Scientist: The site has an aspartate with its charge sitting right beside a hydrophobic patch of leucines and phenylalanines. It belongs to a SWIM-type domain-containing protein from Euthyneura, possibly just one domain of it, and the binder is a nanobody.

The target sequence is: MKTSEAAKKIEDTAEQLIAEVKRSYSVNKQLSDDLLSTLSFFFQSSLLPALELVEKSSVCHVTSPSSRSLYQVIGASGTPYTCFPGLKYCSCPAYQFSVLRKDTHMMCKHVLALRLAEAMDKLKPLQVSDSEIASMISDMD

The starting nanobody is: QVQLQESGGGLVQPGGSLRLSCAASGTDLSDSLVGWYRQAPGKERELVASILVSDITFYAESVEGRFTISRDNVKNTLYLQMNSLKPEDTAMYYCRDQESESWGQGTQVTVSS

Structure prediction before any mutation:
């Protein structure tokens, strides 16, 4: 099937856009309107919600004393969504429906928020107990 | 001072082609995100196409497959090749880079029979 080459190009394009966010933000401490417009072309309806999550400090790097870690994005309703390093998984319904089942979006707004927060150095550190982080991991089913 | 000068617009029939040019001075187009915008009468200005430093390109859905953005780093010039033009492509076209603080004069593209 020839779609694997197209999927790789889309993934590479997304990575280059995120790298441009990191480069531009490190110099200017803001995202230019031109960069935002380009991001909107690629990420479409996921962009503004993702930026809002970053602005609200809703993107957490969760760690525990046993050195377990994961990422958690707190949705507008307060619902936590768990994401893993590598950024190809999110526990939210939109990831399951639009990314995995329909293949209509490269990533959900939560994964995008995580990538943007990482690029802009805006991850919120959060320490939890070993039992809490184990519960977060088991709830991803 | 960053200066960008658009040219290449004109009157063309539906299905025709035009190539827009944007000559830059005071900035190096190879070092920045650059793009083409357009504004039709009564509408807000919109991004049409952009190109990263890495040469990855992006297009508005309405022009994908018909328009091609490119850059000549030797001439420090940005291009927009527009094929299969439609009446809805009628607009004033502008180029910008990330350091632009104001809009230039633009170049008018009119697609009419």
């Amino acid at each position: 099937m020839k779609t694997s080459e197209a999927a790789k190009k889309i993934e590479d394009t997304a990575e280059q856009l995120i790298a441009e966010v990191k480069r531009s933000y490190s110099v200017n401490k803001q995202l230019s309107d031109d960069l935002l417009s380009t991001l909107s072309f690629f990420f479409q309806s996921s962009l503004l919600p993702a930026l809002e999550l970053v602005e609200k400090s809703s993107v957490c790097h969760v760690t525990s004393p046993s050195s377990r870690s994961l990422y958690q994005v707190i949705g507008a309703s307060g619902t936590p969504y768990t994401c893993f390093p590598g950024l190809k998984y999110c526990s939210c319904p939109a990831y399951q429906f639009s990314v995995l089942r329909k293949d209509t979006h490269m990533m959900c707004k939560h994964v995008l928020a995580l990538r943007l927060a990482e690029a802009m150095d805006k991850l919120k550190p959060l320490q939890v107990s070993d039992s809490e982080i184990a519960s977060m991991i088991s709830d991803m089913d | 001072q960053v200066q960008l000068q658009e040219s290449g617009g004109g009157l063309v029939q539906p299905g025709g082609s035009l190539r827009l040019s944007c000559a830059a001075s005071g900035t190096d187009l190879s070092d920045s995100l650059v793009g083409w915008y357009r504004q039709a009468p009564g509408k807000e200005r919109e991004l049409v196409a952009s190109i990263l430093v890495s040469d990855i390109t992006f297009y508005a859905e309405s022009v994908e497959g018909r328009f091609t953005i490119s850059r000549d780093n030797v001439k420090n010039t940005l291009y927009l090749q527009m094929n299969s033009l439609k009446p809805e492509d009628t607009a004033m076209y502008y180029c910008r880079d990330q350091e632009s603080e104001s809009w230039g004069q633009g170049t008018q593209v009119t697609v009419s029979s």

How do they meet?

Colleague: Every structure and effect here comes from prediction, with no binding measurements behind it. Numbering runs sequentially along each chain, without an antibody scheme. That aspartate is the target's Asp34, which takes a hydrogen bond from the nanobody's Tyr37 and a salt bridge from its Arg96. Nearby, CDR2 and the framework cover the target's helical face. Each round mutates the reference, meaning the best design so far.

Scientist: Take Q98S, in CDR3. Gln98 hydrogen-bonds to the target's Glu20.

Colleague: Predicted affinity falls, and the nanobody has no reliable placement on the target. Serine is probably too short to reach Glu20, and this starting interface may have little to spare.

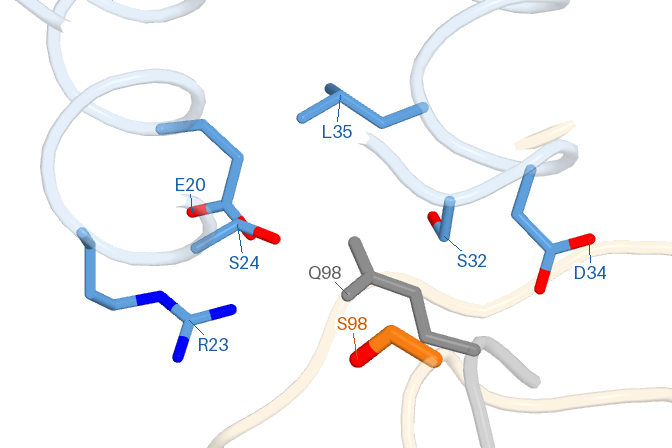
Q98S near the target's Glu20, Ser32 and Asp34, with the old side chain gray, the new one orange and target residues blue. Each close-up shows one of several predicted models, with close polar atoms joined by dashes; the text follows the consensus of the predictions, so the two can differ.

Scientist: What about L33I with S50T? Leu33 in CDR1 rests against the target's Asp34 and Leu35, while Ser50 in CDR2 hydrogen-bonds to its Thr38.

Colleague: The predicted effect is negative, with no trustworthy arrangement to inspect. Both mutations add a branch next to the backbone, which could crowd a close fit, but either might be responsible.

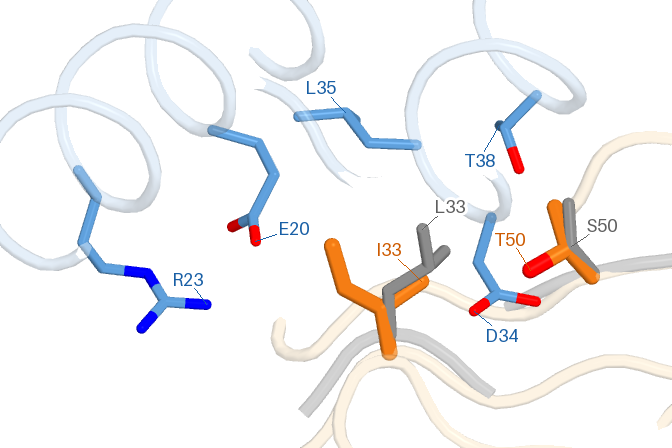
L33I and S50T, overlaid on the reference pose near the target's Asp34, Leu35 and Thr38.

Scientist: L52I and F58W are both in CDR2. Leu52 lies against the target's Gln16 and Leu17, and Phe58 against its Thr13, Leu17, Thr38 and Phe42.

Colleague: Together they lower predicted affinity and leave the docking uncertain. Both positions stay hydrophobic, so shape may matter: tryptophan needs more room, and isoleucine distributes its bulk differently from leucine.

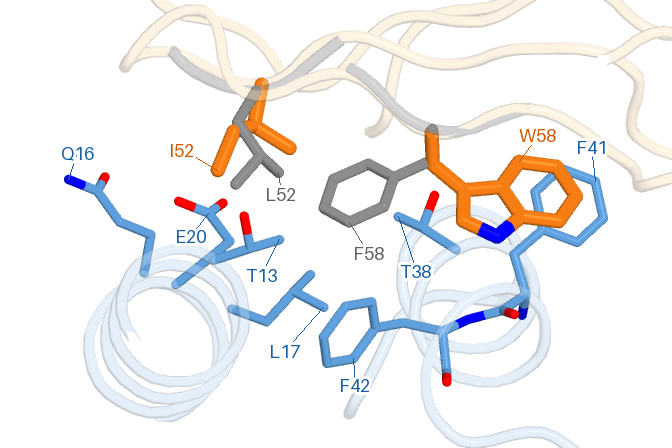
L52I and F58W, overlaid on the reference pose near the target's Gln16, Leu17 and Phe42.

Scientist: Suppose R96H and Q98K replace the CDR3 residues that pair with the target's Asp34 and Glu20.

Colleague: The predicted effect is negative, and no dependable complex emerges. Lysine could in principle suit Glu20, but histidine is shorter than arginine and mostly uncharged, so losing the Asp34 salt bridge is one plausible cause.

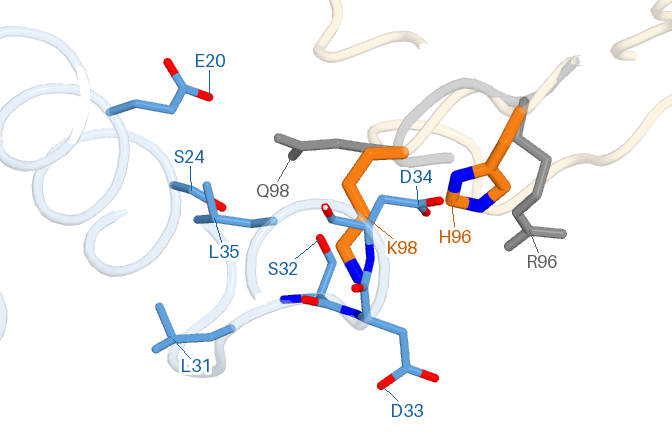
R96H and Q98K, overlaid on the reference pose near the target's Glu20 and Asp34.

Scientist: And V53P? Val53, in CDR2, only grazes the target's Arg23.

Colleague: Predicted affinity is essentially unchanged, so the reference stays. Pro53 brushes the target's Glu20, and the nanobody's Leu52 now leans on that glutamate, while Gln98 loses its hydrogen bond to it. The gain and loss may cancel.

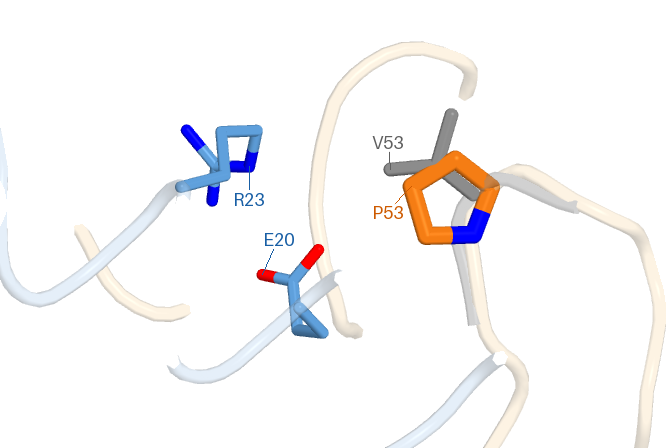
V53P beside the target's Glu20 and Arg23.

Scientist: Next is L52P with D97S. Leu52 covers the target's Gln16 and Leu17, and Asp97 in CDR3 has only a glancing contact with its Asp34.

Colleague: Predicted affinity drops, and the binding position is unresolved. Proline would remove much of leucine's hydrophobic reach and constrain the backbone, though D97S may contribute too.

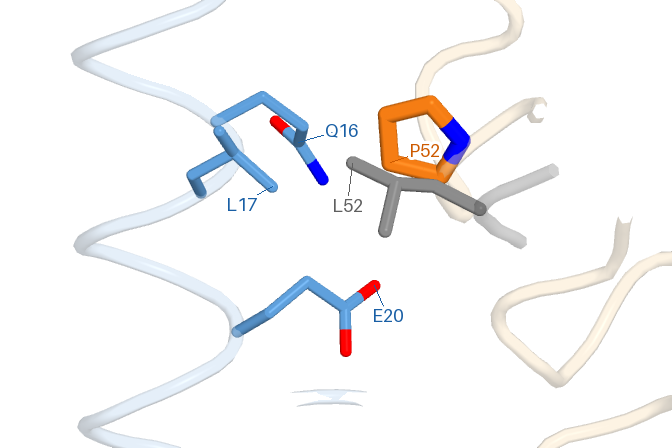
L52P near the target's Gln16, Leu17 and Glu20.

Scientist: How does I56Q do alone? Ile56 in CDR2 sits against the target's Thr13 and Gln16.

Colleague: Its predicted effect is negative, with no convincing placement. In this background, a flexible polar side chain may not make up for isoleucine's hydrophobic contact.

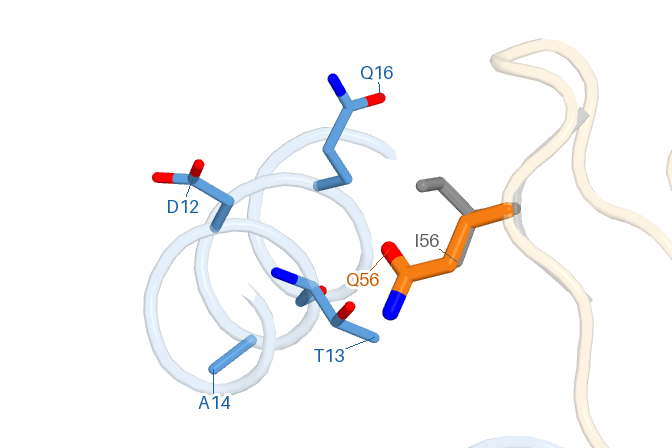
I56Q, overlaid on the reference pose near the target's Thr13 and Gln16.

Scientist: Now L33I with Q98L, changing the residue against the target's Asp34 and Leu35 and the one bonded to its Glu20.

Colleague: Down goes predicted affinity, and the docking is again unreliable. Leucine's side chain cannot hydrogen-bond, making it a doubtful neighbor for acidic residues, but I can't separate that from L33I.

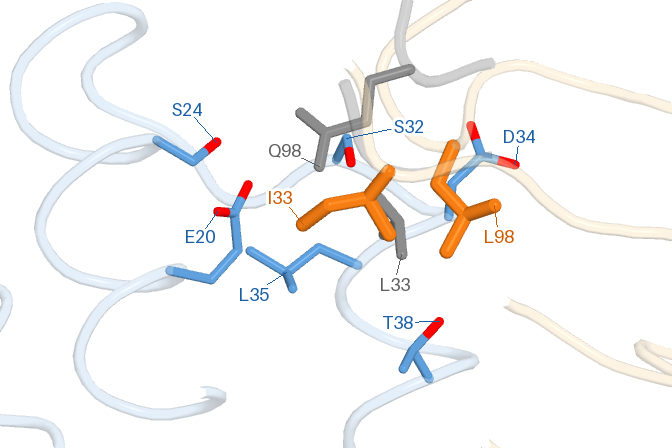
L33I and Q98L, overlaid on the reference pose near the target's Glu20, Asp34 and Leu35.

Scientist: E99D shortens an acidic side chain in CDR3. Glu99 has no consistent contact with the target.

Colleague: The predicted effect is negative, and the complex is poorly defined. The contacts don't explain this one.

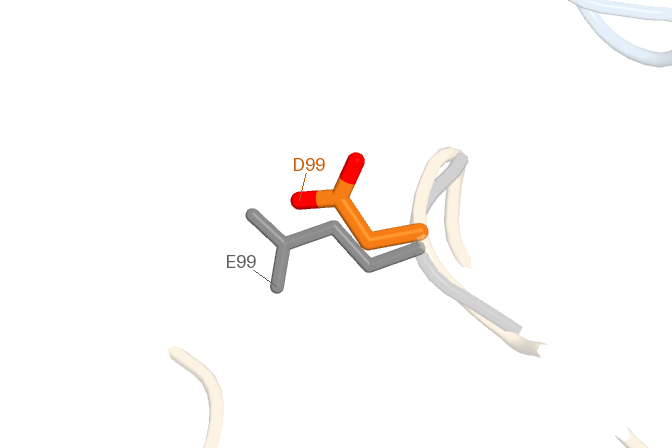
E99D, with no target residue close enough to be drawn.

Scientist: Consider D31E, F58V and D97W. Asp31 in CDR1 skims the target's Arg23, Phe58 fills the patch around its Leu17 and Phe42, and Asp97 skims its Asp34.

Colleague: Predicted affinity falls, without a credible pose. Valine would leave much of the phenyl ring's space empty, which is a reasonable suspect, although the other mutations cloud that reading.

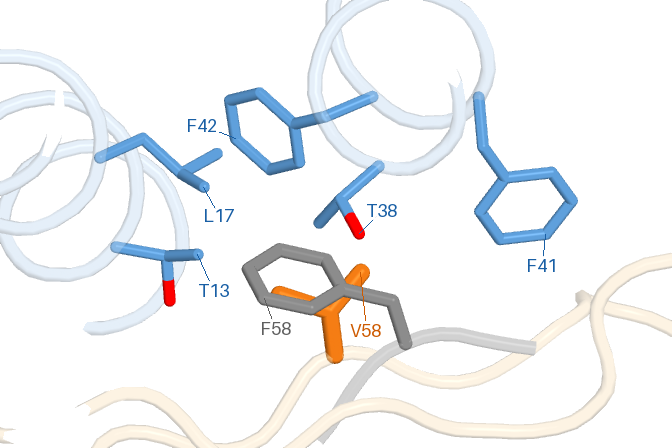
F58V near the target's Thr13, Leu17, Thr38, Phe41 and Phe42.

Scientist: What if L33I comes with S50G? Those are the positions facing the target's Asp34 and Leu35, and bonding to its Thr38.

Colleague: The predicted effect is negative, and the nanobody finds no settled position. Glycine removes the hydroxyl that serves Thr38. Every variant carrying L33I has also lost ground, but that mutation never appears alone.

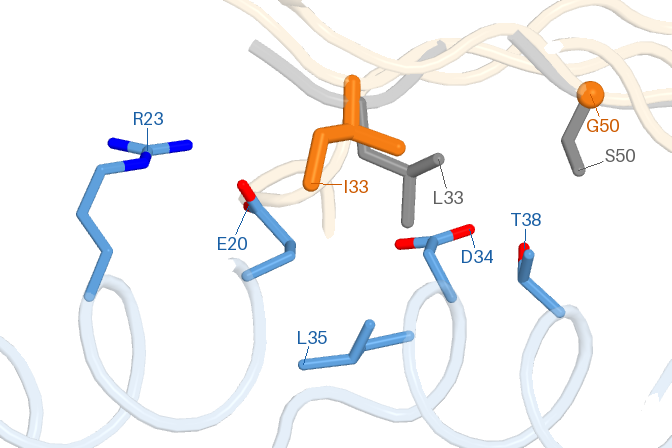
L33I and S50G, overlaid on the reference pose near the target's Asp34, Leu35 and Thr38.

Scientist: Then V53A, Y59S and R96S. In CDR2, Val53 and Tyr59 lightly touch the target's Arg23 and Phe41 respectively, while Arg96 forms the salt bridge to its Asp34.

Colleague: Predicted affinity declines, and no placement can be trusted. As with histidine, serine at position 96 gives up the long, positively charged side chain. That suggests the salt bridge matters, without isolating it.

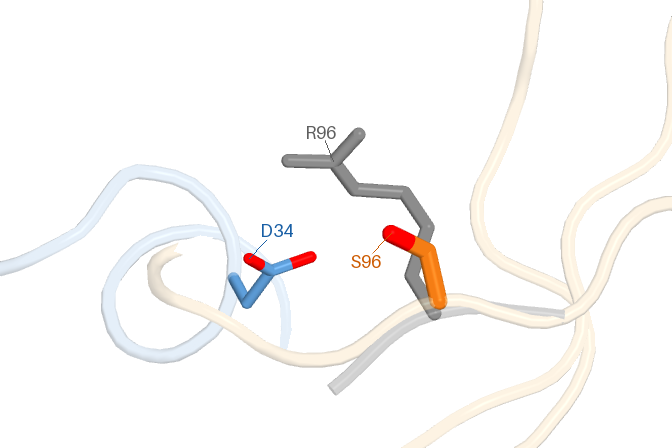
R96S, overlaid on the reference pose near the target's Asp34.

Scientist: What about V53P and E99D together? Val53 just reaches the target's Arg23, and Glu99 has no regular partner.

Colleague: Predicted affinity rises sharply, and this becomes the reference. Asp99 forms a salt bridge with the target's Arg23, and Pro53 brushes its Glu20. The nanobody's Leu52 gains contact with Glu20, Arg96 presses closer to Asp34, and Gln98 settles against Ser32.

Separately, V53P is neutral and E99D unfavorable, so the gain needs both. Perhaps proline shapes CDR2 so that the nanobody sits where the aspartate can meet Arg23.

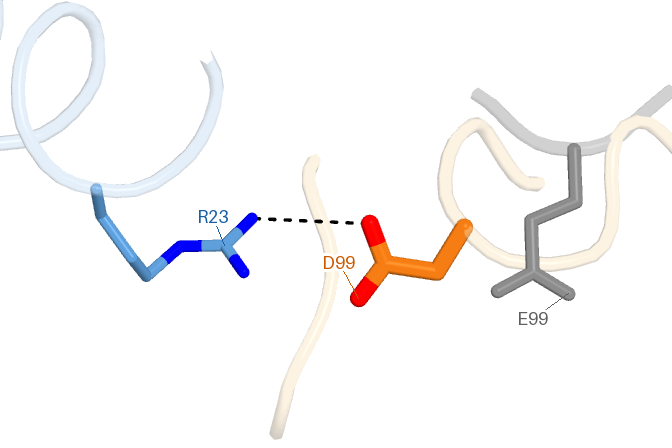
E99D beside the target's Arg23.

Scientist: On that reference, take V34M, I56Q and Q98S. The nanobody's Val34, in CDR1, has no lasting target contact. Ile56 lies on the target's Thr13 and Gln16. Gln98 now hydrogen-bonds to its Glu20 and Ser32 and rests against Ser32 and Asp34.

Colleague: The predicted effect is positive, and all three carry forward. Met34 still makes no regular contact. Gln56 keeps both target neighbors and adds a hydrogen bond to Gln16. Ser98 gives up Glu20 but hydrogen-bonds to Ser32 and Asp34.

I56Q and Q98S each hurt the starting design, so context seems to matter. A better anchored interface may let these polar groups find partners, or Met34 may help indirectly. No single mutation can take the credit.

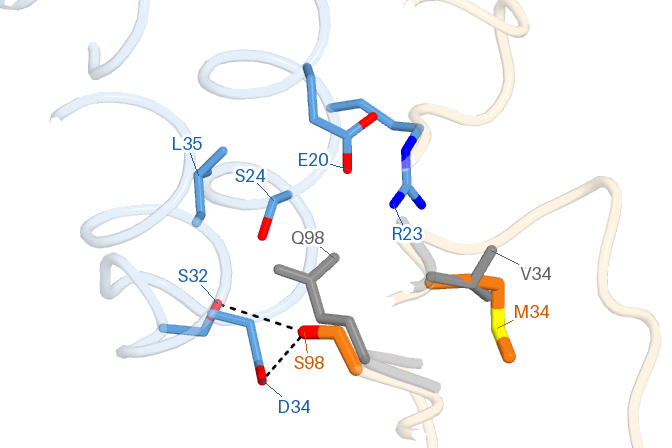
Q98S and V34M, with the target's Glu20, Ser32 and Asp34 among the residues drawn.

Scientist: And Q56I with F58L? Gln56 touches the target's Thr13 and bonds to its Gln16. Phe58 contacts its Thr13, Leu17, Thr38, Phe41 and Phe42.

Colleague: Predicted affinity falls, so the reference stands. Ile56 keeps both contacts without the hydrogen bond, and Leu58 no longer reaches Thr13 or Thr38. The nanobody's Leu47 and Ser50 close in on Thr38, but Leu52 loses Glu20 and Ser98 loses both hydrogen bonds. The smaller residue at 58 may let the whole interface shift, though Q56I could share the blame.

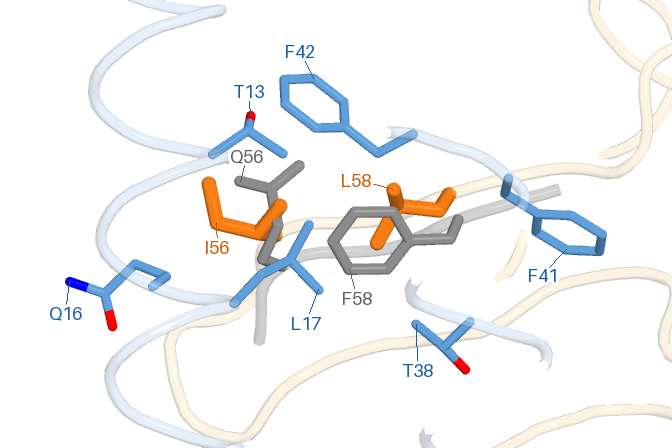
Q56I and F58L near the target's Thr13, Gln16, Thr38 and Phe42.

Scientist: E101K reverses a charge in CDR3. Glu101 makes no sustained contact with the target.

Colleague: Predicted affinity rises, making this the reference. Lys101 only grazes the target's Gln30, and the nanobody's Gln56 loses its hydrogen bond to Gln16, so contacts hardly explain the gain. Less negative charge near the target's acidic residues might help.

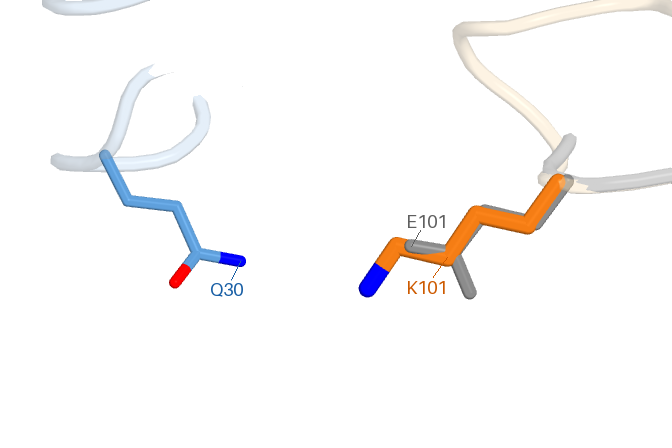
E101K beside the target's Gln30.

Scientist: Which design comes out best overall?

Colleague: That one, carrying V34M, V53P, I56Q, Q98S, E99D and E101K. Its predicted affinity is far above the start's, and its interface is modelled with confidence.

Its sequence is: QVQLQESGGGLVQPGGSLRLSCAASGTDLSDSLMGWYRQAPGKERELVASILPSDQTFYAESVEGRFTISRDNVKNTLYLQMNSLKPEDTAMYYCRDSDSKSWGQGTQVTVSS

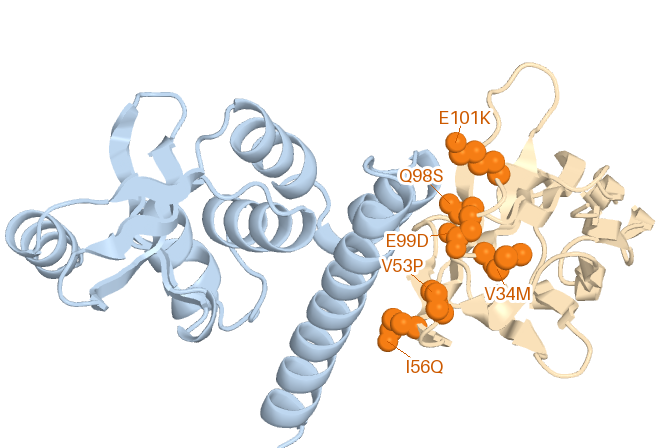
The final complex, with the target pale blue, the nanobody pale orange and side chains that differ from the start as orange spheres.

Scientist: So what does this target want from a binder?

Colleague: The predictions favor hydrophobic cover for its helices. The nanobody's Phe58 spans the patch around the target's Leu17, Phe41 and Phe42, with Leu52 on Leu17, Leu47 and Ala60 on Phe41, and Leu33 on Leu35.

Around that, they favor matched polar partners. The target's Asp34 takes the nanobody's Arg96, Tyr37 and Ser98, while its Thr38 and Gln16 take the small hydroxyls of Ser50 and Ser54. Its Arg23 pairs with Asp99, favored when Pro53 is also present. Lysine is preferred to glutamate at nanobody position 101, whereas Gln56 and Ser98 appear useful only in the improved background.

They argue against resizing Phe58, replacing Arg96, or reshaping Leu33, Ser50 and Leu52, though that evidence comes from combined mutations. They also caution against discarding a mutation because it does poorly alone.